The target surface this antibody covers mixes greasy and charged patches: helices carrying valine, leucine and isoleucine beside arginine and aspartate, and neighbouring strands offering phenylalanine and more arginine. The target is a type II toxin-antitoxin system RelE/ParE family toxin from a Chloroflexota bacterium.

Target sequence: MKPLIRFRVEARLDIQEAYDWYEERLQGIGDRFLAAVDQCIDRVAANPSGFPTVYADVRRALLQRFPYSVLYRVEGDFITVLGCFHGRRDPRTSEERR

Starting antibody, heavy then light variable domain: VH: QVQLQESGAEVMKPGASVKISCKATGYTLIFSHIEWVKQRPGHGLEWIGEINLKSGRAYYNEKFKGKATFTADTSSNTAYMQLSSLTSEDSAVYYCAREELLDIYWGQGTTLTVSS VL: DIELTQSPATLSVTPGDSVSLSCRASQSVDKYFHWYQQKSHESPRLLIKYANILDSGIPSRFSGSGSGTDFTLSINSVETEDFGMYFCQQVYDIQFTFGGGTKLEIK

Predicted complex (target, then binder):
């Protein structure tokens, strides 16, 4: 049974900010970014335990072609997306997302 | 830009079944759920449930299990809601809605009238 | 089910008044909470998303506050186009729920 995907508001804000940043540089790149996020979520959903933990029970999956990662936690029947961070942010900053 | 177009108004007899459609255009890939909402005159809004257009997986409000059935045609990005064993209490406006990142889009509503 | 209780049921005001509408959840919904306006024969219009984020195109006289169980929609200096129904919604649980509504009407 495939888990349900939920996004925390903080993760939605992260994605929106990145989308806006790319669109300001060149119209259309934001859509490519969203597609990369979608593909990353598909990979997480297909194998929720297949990505390394970064703190506690939070896992990180890297995007293809963009220097961002998705942070998520498996919560019963749900995968909760906690954030979408550029590069390798300081783990202490990431740990505020639970 | 996401737009939701619902099928037209329906007039039905008690005991019949009806199928309402909701076609999504401008669809982005991250959020594939279509929500269904009922509104009767003088009543508030009731969430019926949701269906994921990519997977076809549906979740129902307990009140509507057995009344509503969701299906999806992924190739046309269209969600369907079938209402069975219609009664006068099913007379309402039915909305589809879709969440995108921070935005929420609503269809125009489908008016269903159940009368003899 | 997470119940949402809106109060008051009806609020009669004169244009220019400032008002607050309340919605209380039966358990915490964090910030997974929206406010809608609905006028007769129209689809709901999103006003405030995730408790305090103003939707695009909504006048700045509207604002939202709260987190957890207690939420407030504020309208600073009500205008004639603001009269109508206001609904709250939680999207924290799998089963979304709406409040019963507050009617904002001219005194």

H: and L: mark the antibody's heavy and light chains, each numbered sequentially; residues without a prefix belong to the target. The CDRs are the antibody's binding loops. Structures and binding verdicts alike are computed here; none is an experimental measurement.

At the start, H:Ile30 and H:Phe31 lie against the greasy helix and strand residues, H:Lys54 forms salt bridges with Asp38 and Asp42, and H:Glu99 pairs with Arg12. This design is the first baseline.

## Step 1: H:29, H:57 and H:101

What happens when H:Leu29 to Thr (CDR-H1), H:Arg57 to Lys (CDR-H2) and H:Leu101 to Asp (CDR-H3) are combined?

Prediction: a large predicted loss, so the baseline stays. H:Leu29 packs against Ala35, H:Arg57 against Met1 and Leu4, and H:Leu101 against Arg12 and Ile15. The model finds no trustworthy placement for the variant. Putting a charge near greasy Ile15 may contribute, but the mutations cannot be separated.

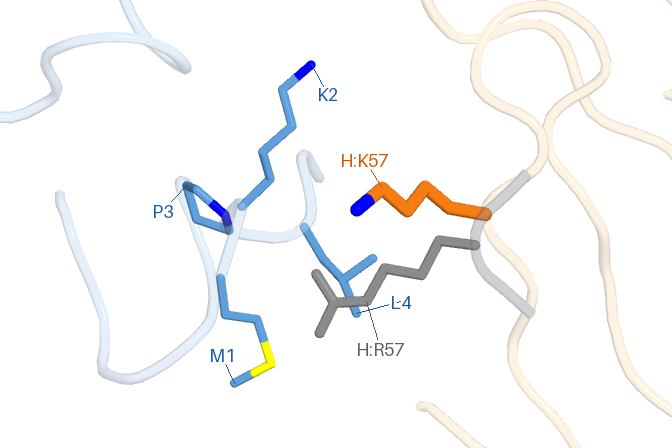
H:Arg57 to Lys near Met1, Lys2, Pro3 and Leu4, with the old side chain gray, the new one orange and target residues blue. Only one of the repeated predictions is pictured each time, with dashes for its possible hydrogen bonds; the text follows the consensus of the predictions, so the two can differ.

## Step 2: H:29, H:54 and H:102

How does the baseline respond to H:Leu29 to Ile (CDR-H1), H:Lys54 to Asp (CDR-H2) and H:Leu102 to Asn (CDR-H3)?

Prediction: the modelled interface deteriorates badly, and the baseline is kept. H:Lys54 holds salt bridges with Asp38 and Asp42, while H:Leu102 packs on Arg12 and Gln16. The variant's new contacts cannot be read with confidence. A likely factor is repulsion, since H:Asp54 would bring negative charge towards two aspartates.

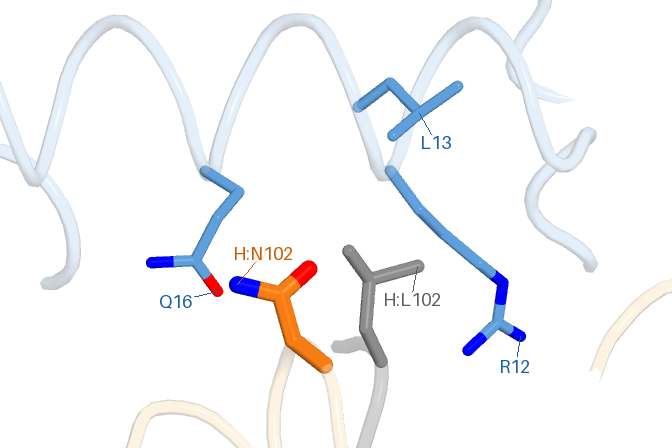
H:Leu102 to Asn, near Arg12, Leu13 and Gln16.

## Step 3: H:30 and H:101

Can CDR-H1 take H:Ile30 to Ser while CDR-H3 takes H:Leu101 to Asn?

Prediction: this pair is expected to be a much weaker binder; the baseline is unchanged. H:Ile30 covers Leu34, Val37 and Asp38, and H:Leu101 touches Arg12 and Ile15. No reliable pose emerges afterwards. Both mutations swap greasy side chains for polar ones, which probably suits the greasy neighbours less.

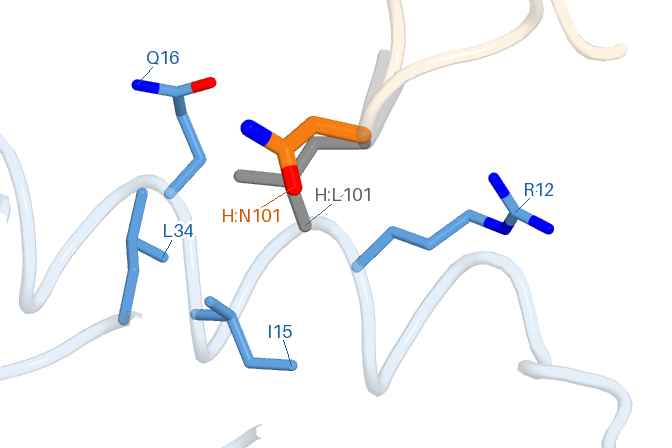
H:Leu101 to Asn, near Arg12, Ile15, Gln16 and Leu34.

## Step 4: H:52, H:55 and H:99

What do H:Asn52 to Tyr and H:Ser55 to Tyr (both CDR-H2) do alongside H:Glu99 to Leu (CDR-H3)?

Prediction: the triple mutant is predicted to improve binding and becomes the baseline. H:Asn52 and H:Ser55 have no steady target contact. H:Tyr52 now packs on Ile5 and Phe7; H:Tyr55 packs on Lys2, Ile5 and Ala45 and hydrogen-bonds to Asp42. H:Leu99 gives up the salt bridge with Arg12 but still packs there, and the binder shifts. The added aromatic surface may explain the gain, though credit is shared.

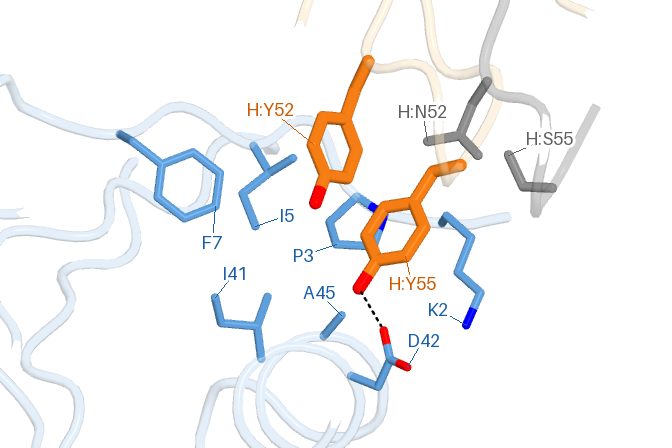
H:Ser55 to Tyr and H:Asn52 to Tyr, near Lys2, Pro3, Ile5, Phe7, Ile41, Asp42 and Ala45.

## Step 5: H:30, H:99 and L:94

Does H:Ile30 to His (CDR-H1), with H:Leu99 to Asp (CDR-H3) and L:Ile94 to Tyr (CDR-L3), move the new baseline?

Prediction: binding is expected to stay about level, so the mutations are not carried forward. H:His30 keeps Asp38 but leaves Leu34. H:Asp99 forms a salt bridge with Arg12, where leucine only packed. L:Tyr94 stays on Phe78 but loses a backbone hydrogen bond to Arg6. Gains and losses plausibly cancel.

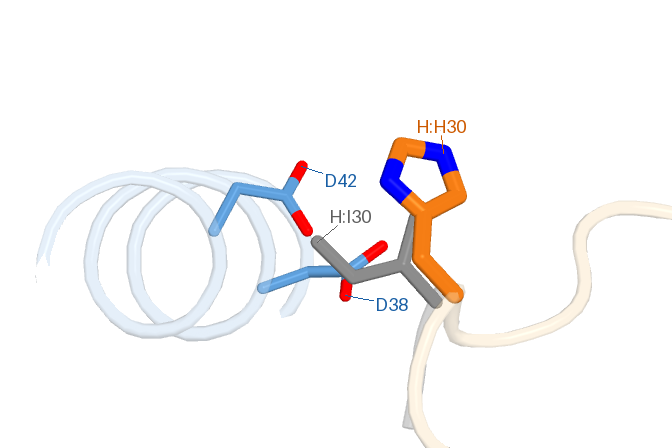
H:Ile30 to His, near Asp38 and Asp42, with the old binder laid onto the new pose.

## Step 6: H:29, H:57 and L:94

What follows from H:Leu29 to Asn (CDR-H1), H:Arg57 to Ser (CDR-H2) and L:Ile94 to Leu (CDR-L3)?

Prediction: the variant outperforms the baseline in silico and replaces it. H:29 makes only slight contact before and after. H:Arg57 packs on Met1 and Leu4; H:Ser57 sits on Leu4 and Ile5 and hydrogen-bonds to the backbone of Ile5. L:Leu94 moves from Phe78 to Arg6 and Arg8. The pose shifts and H:Glu50 loses its salt bridge with Arg6, so the contacts do not clearly explain the gain.

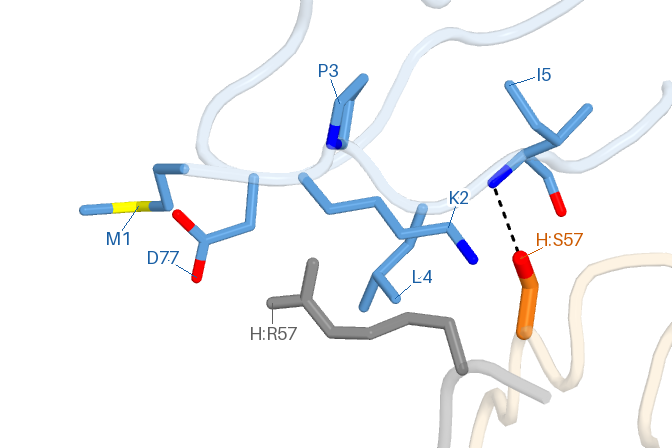
H:Arg57 to Ser, near Met1, Lys2, Pro3, Leu4, Ile5 and Asp77.

## Step 7: H:30 and H:102

How does H:Ile30 to Val in CDR-H1 fare with H:Leu102 to Thr in CDR-H3?

Prediction: a predicted gain, and both mutations join the baseline. H:Val30 keeps Asp38 but drops Leu34. H:Thr102 leaves Arg12, stays on Leu13 and Gln16, and adds a hydrogen bond to Gln16. Threonine has both a hydroxyl and a methyl group, which may suit this mixed spot; the pair shares the credit.

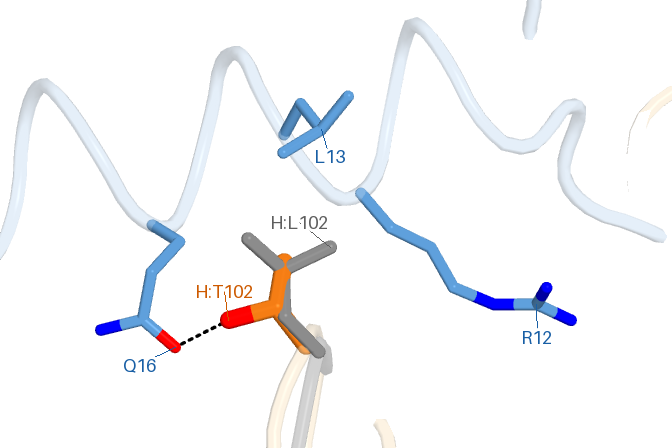
H:Leu102 to Thr, near Arg12, Leu13 and Gln16.

## Step 8: H:52 and H:56

Within CDR-H2, do H:Tyr52 to Phe and H:Gly56 to His matter?

Prediction: no real change is expected, and the baseline stands. H:Phe52 packs on Ile5 and Phe7 just as tyrosine does, and H:56 has no steady target contact either way. The aromatic ring probably matters more at H:52 than the hydroxyl.

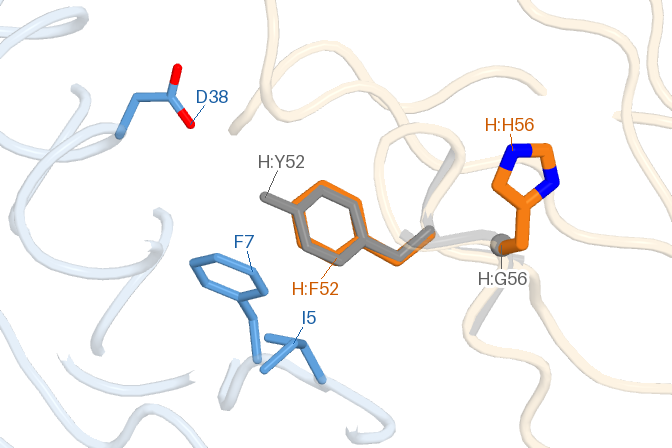
H:Tyr52 to Phe and H:Gly56 to His, near Ile5, Phe7 and Asp38.

## Step 9: H:31, H:55 and H:59

Can H:Phe31 to Gln (CDR-H1) be combined with H:Tyr55 to Asn and H:Tyr59 to His (both CDR-H2)?

Prediction: the combination is predicted to impair binding severely; the baseline holds. H:Phe31 packs on Phe7, Leu34, Val37 and Asp38, H:Tyr55 on Ile5 and Ala45, and H:Tyr59 on Phe78. The variant has no dependable pose. Losing aromatic surface at H:31 and H:55 is a plausible cause, not an isolated one.

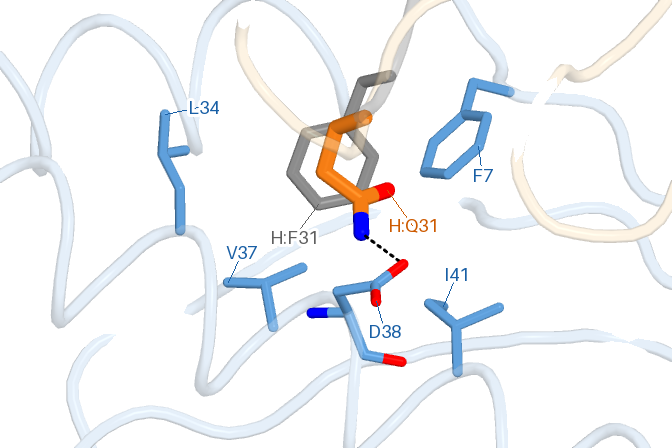
H:Phe31 to Gln, near Phe7, Leu34, Val37, Asp38 and Ile41.

## Step 10: H:57 and L:94

Do larger side chains work at H:Ser57 to Trp (CDR-H2) and L:Leu94 to Tyr (CDR-L3)?

Prediction: the pair underperforms the baseline in silico and is set aside. H:Trp57 reaches Lys2 and Pro3 as well as Leu4 and Ile5, but loses serine's hydrogen bond to the Ile5 backbone. L:Tyr94 adds Arg8 to Arg6. Elsewhere, H:Glu50 loses its salt bridge with Arg12. Extra bulk seemingly does not repay the lost polar contacts.

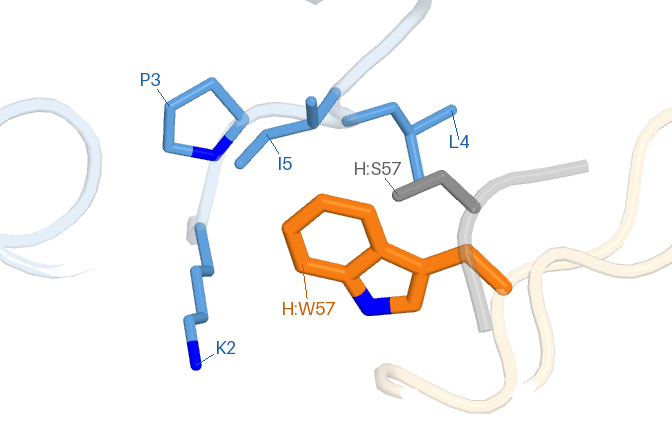
H:Ser57 to Trp, near Lys2, Pro3, Leu4 and Ile5.

## Step 11: H:31, H:101 and L:32

What if H:Phe31 to Tyr (CDR-H1), H:Leu101 to Trp (CDR-H3) and L:Tyr32 to Asn (CDR-L1) arrive together?

Prediction: a heavy predicted loss leaves the baseline in place. H:Leu101 packs on Ile15 and Gln16, and L:Tyr32 on Val9, Glu10 and Leu13. No credible pose shows what replaces them. Tryptophan's larger size may disturb the fit at H:101, but any of the three could be responsible.

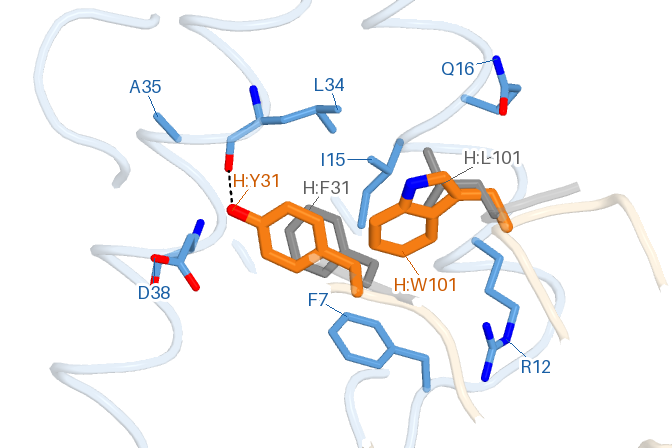
H:Phe31 to Tyr and H:Leu101 to Trp, near Phe7, Arg12, Ile15, Gln16, Leu34, Ala35 and Asp38.

## Step 12: H:27, H:58 and L:93

How do H:Tyr27 to Phe (CDR-H1), H:Ala58 to Leu (CDR-H2) and L:Asp93 to Ile (CDR-L3) affect the baseline?

Prediction: the modelled interface deteriorates greatly, so nothing is adopted. H:Tyr27 hydrogen-bonds to Asp31; phenylalanine has no hydroxyl and makes no steady contact. H:58 and L:93 are marginal throughout. H:Tyr59 also leaves Phe78, and L:Leu94 leaves Arg6. The lost hydrogen bond probably contributes to the decline.

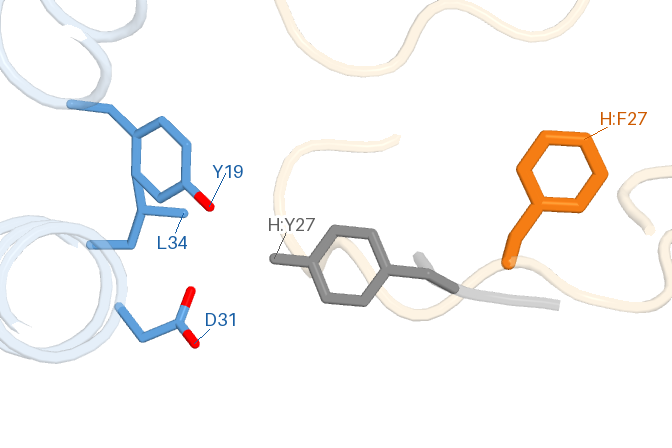
H:Tyr27 to Phe, near Tyr19, Asp31 and Leu34.

## Step 13: H:27 and H:31

Can positive charge serve CDR-H1 through H:Tyr27 to Arg and H:Phe31 to Lys?

Prediction: a far weaker binder is expected, and the baseline remains. H:Arg27 loses the hydrogen bond to Asp31. H:Lys31 gains a salt bridge with Asp38 and keeps Phe7 and Val37, but no longer packs on Leu34. Charge likely suits this greasy patch poorly, despite the nearby aspartate.

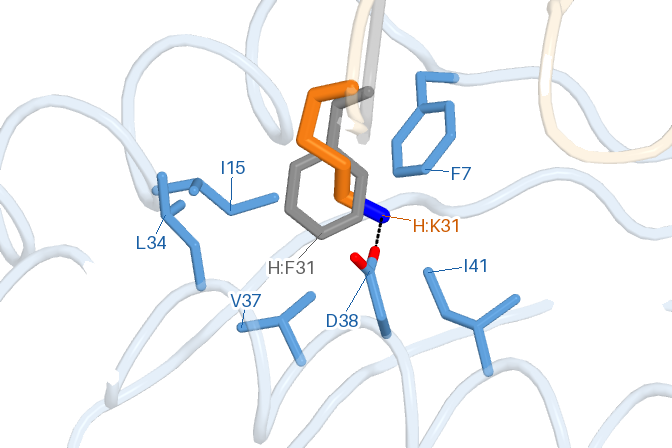
H:Phe31 to Lys, near Phe7, Ile15, Leu34, Val37, Asp38 and Ile41.

## Step 14: H:101 and L:94

Does H:Leu101 to Tyr (CDR-H3) pair well with L:Leu94 to Asp (CDR-L3)?

Prediction: a predicted loss; the baseline is retained. H:Tyr101 keeps Gln16 but leaves Ile15, and neighbouring H:Thr102 loses Leu13 and its hydrogen bond to Gln16. L:Asp94 forms salt bridges with Arg6 and Arg8. That charge pairing apparently does not offset the losses.

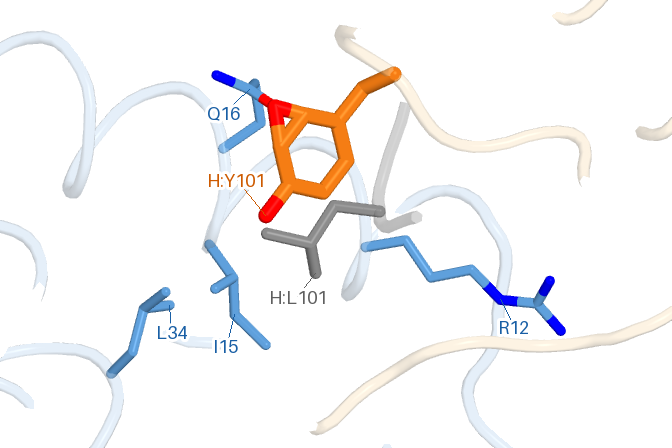
H:Leu101 to Tyr, near Arg12, Ile15, Gln16 and Leu34, with the old binder laid onto the new pose.

## Step 15: H:59, L:91 and L:94

What do H:Tyr59 to Gln (CDR-H2), L:Val91 to Tyr and L:Leu94 to Glu (both CDR-L3) do together?

Prediction: binding is predicted to be strongly impaired, and the baseline is untouched. H:Gln59 still packs on Phe78, L:Tyr91 packs on Val9, and L:Glu94 gains a salt bridge with Arg8 while leaving Arg6. However, H:Glu50 loses its salt bridge with Arg12, and L:Tyr92 its backbone hydrogen bond to Arg8. Those losses may outweigh the new contacts.

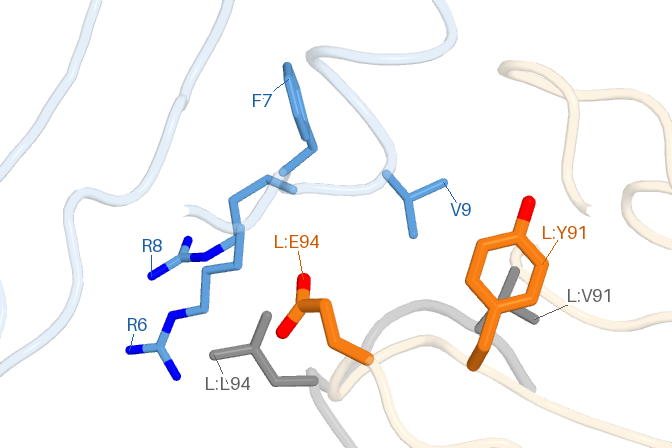
L:Leu94 to Glu and L:Val91 to Tyr, near Arg6, Phe7, Arg8 and Val9.

## Step 16: H:57 and H:101

Will H:Ser57 to Asp (CDR-H2) and H:Leu101 to Val (CDR-H3) be tolerated?

Prediction: the double mutant falls far below the baseline in silico and is dropped. H:Ser57 packs on Leu4 and Ile5, and H:Leu101 on Ile15 and Gln16; the variant's pose is too uncertain to compare. Negative charge beside Leu4 and Ile5 may be unfavourable, while valine offers less greasy surface than leucine.

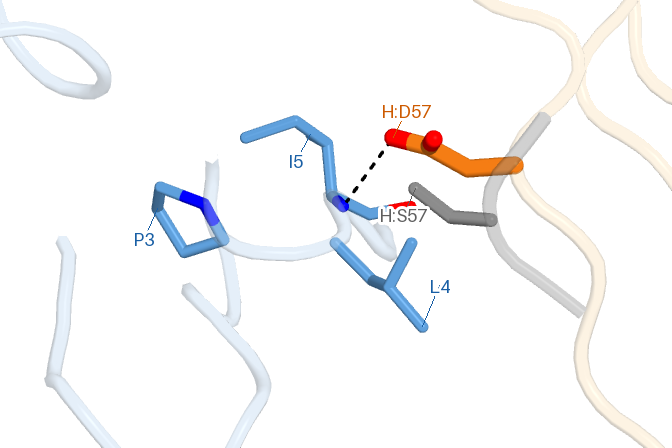
H:Ser57 to Asp, near Pro3, Leu4 and Ile5.

## Step 17: H:57, H:102 and L:91

What is the effect of H:Ser57 to Leu (CDR-H2), H:Thr102 to Ser (CDR-H3) and L:Val91 to Tyr (CDR-L3)?

Prediction: another large predicted loss, so the baseline survives. Leucine cannot make the side-chain hydrogen bond that H:Ser57 gives the Ile5 backbone. H:Ser102 keeps a hydroxyl but lacks threonine's methyl group, which may weaken packing on Leu13. With no reliable pose, the cause stays open.

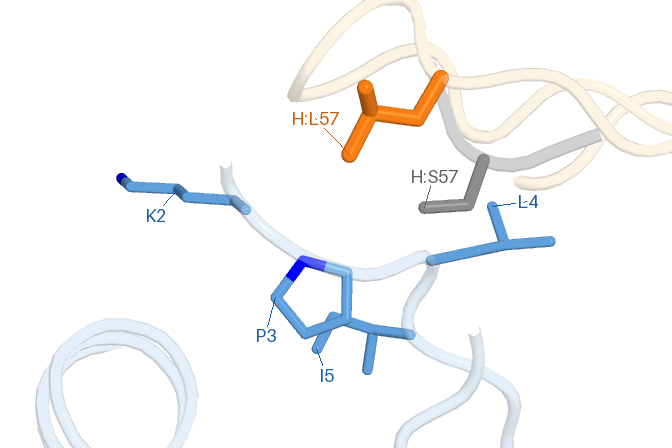
H:Ser57 to Leu, near Lys2, Pro3, Leu4 and Ile5.

## What this target wants

The best design overall is the baseline set at step 7, and it is predicted to be a far stronger binder than the start.

Final antibody, heavy then light variable domain: VH: QVQLQESGAEVMKPGASVKISCKATGYTNVFSHIEWVKQRPGHGLEWIGEIYLKYGSAYYNEKFKGKATFTADTSSNTAYMQLSSLTSEDSAVYYCARLELTDIYWGQGTTLTVSS VL: DIELTQSPATLSVTPGDSVSLSCRASQSVDKYFHWYQQKSHESPRLLIKYANILDSGIPSRFSGSGSGTDFTLSINSVETEDFGMYFCQQVYDLQFTFGGGTKLEIK

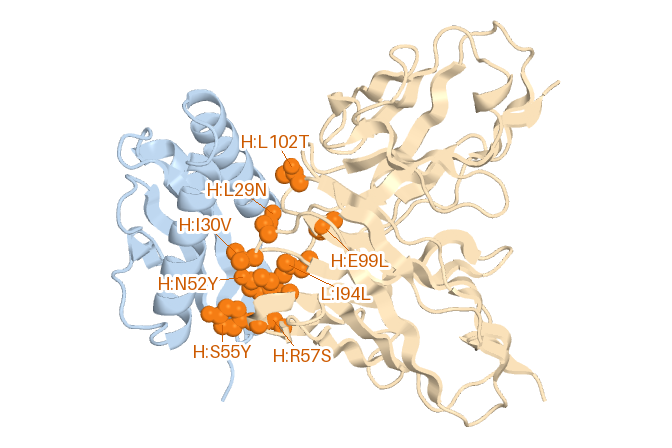
The whole final complex, with the target pale blue, the binder pale orange and the side chains that differ from the start as orange spheres.

The predictions favor aromatic side chains at H:52 and H:55, against Ile5 and its neighbours, and phenylalanine at H:31, against Phe7, Leu34 and Val37. Glutamine, tyrosine and lysine at H:31 all appear in much weaker variants, though always with other mutations. Tyrosine at H:27 is worth keeping for its hydrogen bond to Asp31, and lysine at H:54 for its salt bridges with Asp38 and Asp42.

Leucine is the favored choice at H:101: every replacement tried, whether charged, polar, aromatic or merely smaller, sits in a losing combination. Threonine at H:102 suits Leu13 and Gln16, and serine at H:57 suits Leu4 and Ile5. At L:94, leucine near Arg6 fares better than acids, even though acids form salt bridges there.

What to avoid, on these predictions, is negative charge at H:54 or H:57, bulk at H:57, and trading greasy contact for a single new salt bridge. Because mutations come in groups, these remain leads rather than isolated effects.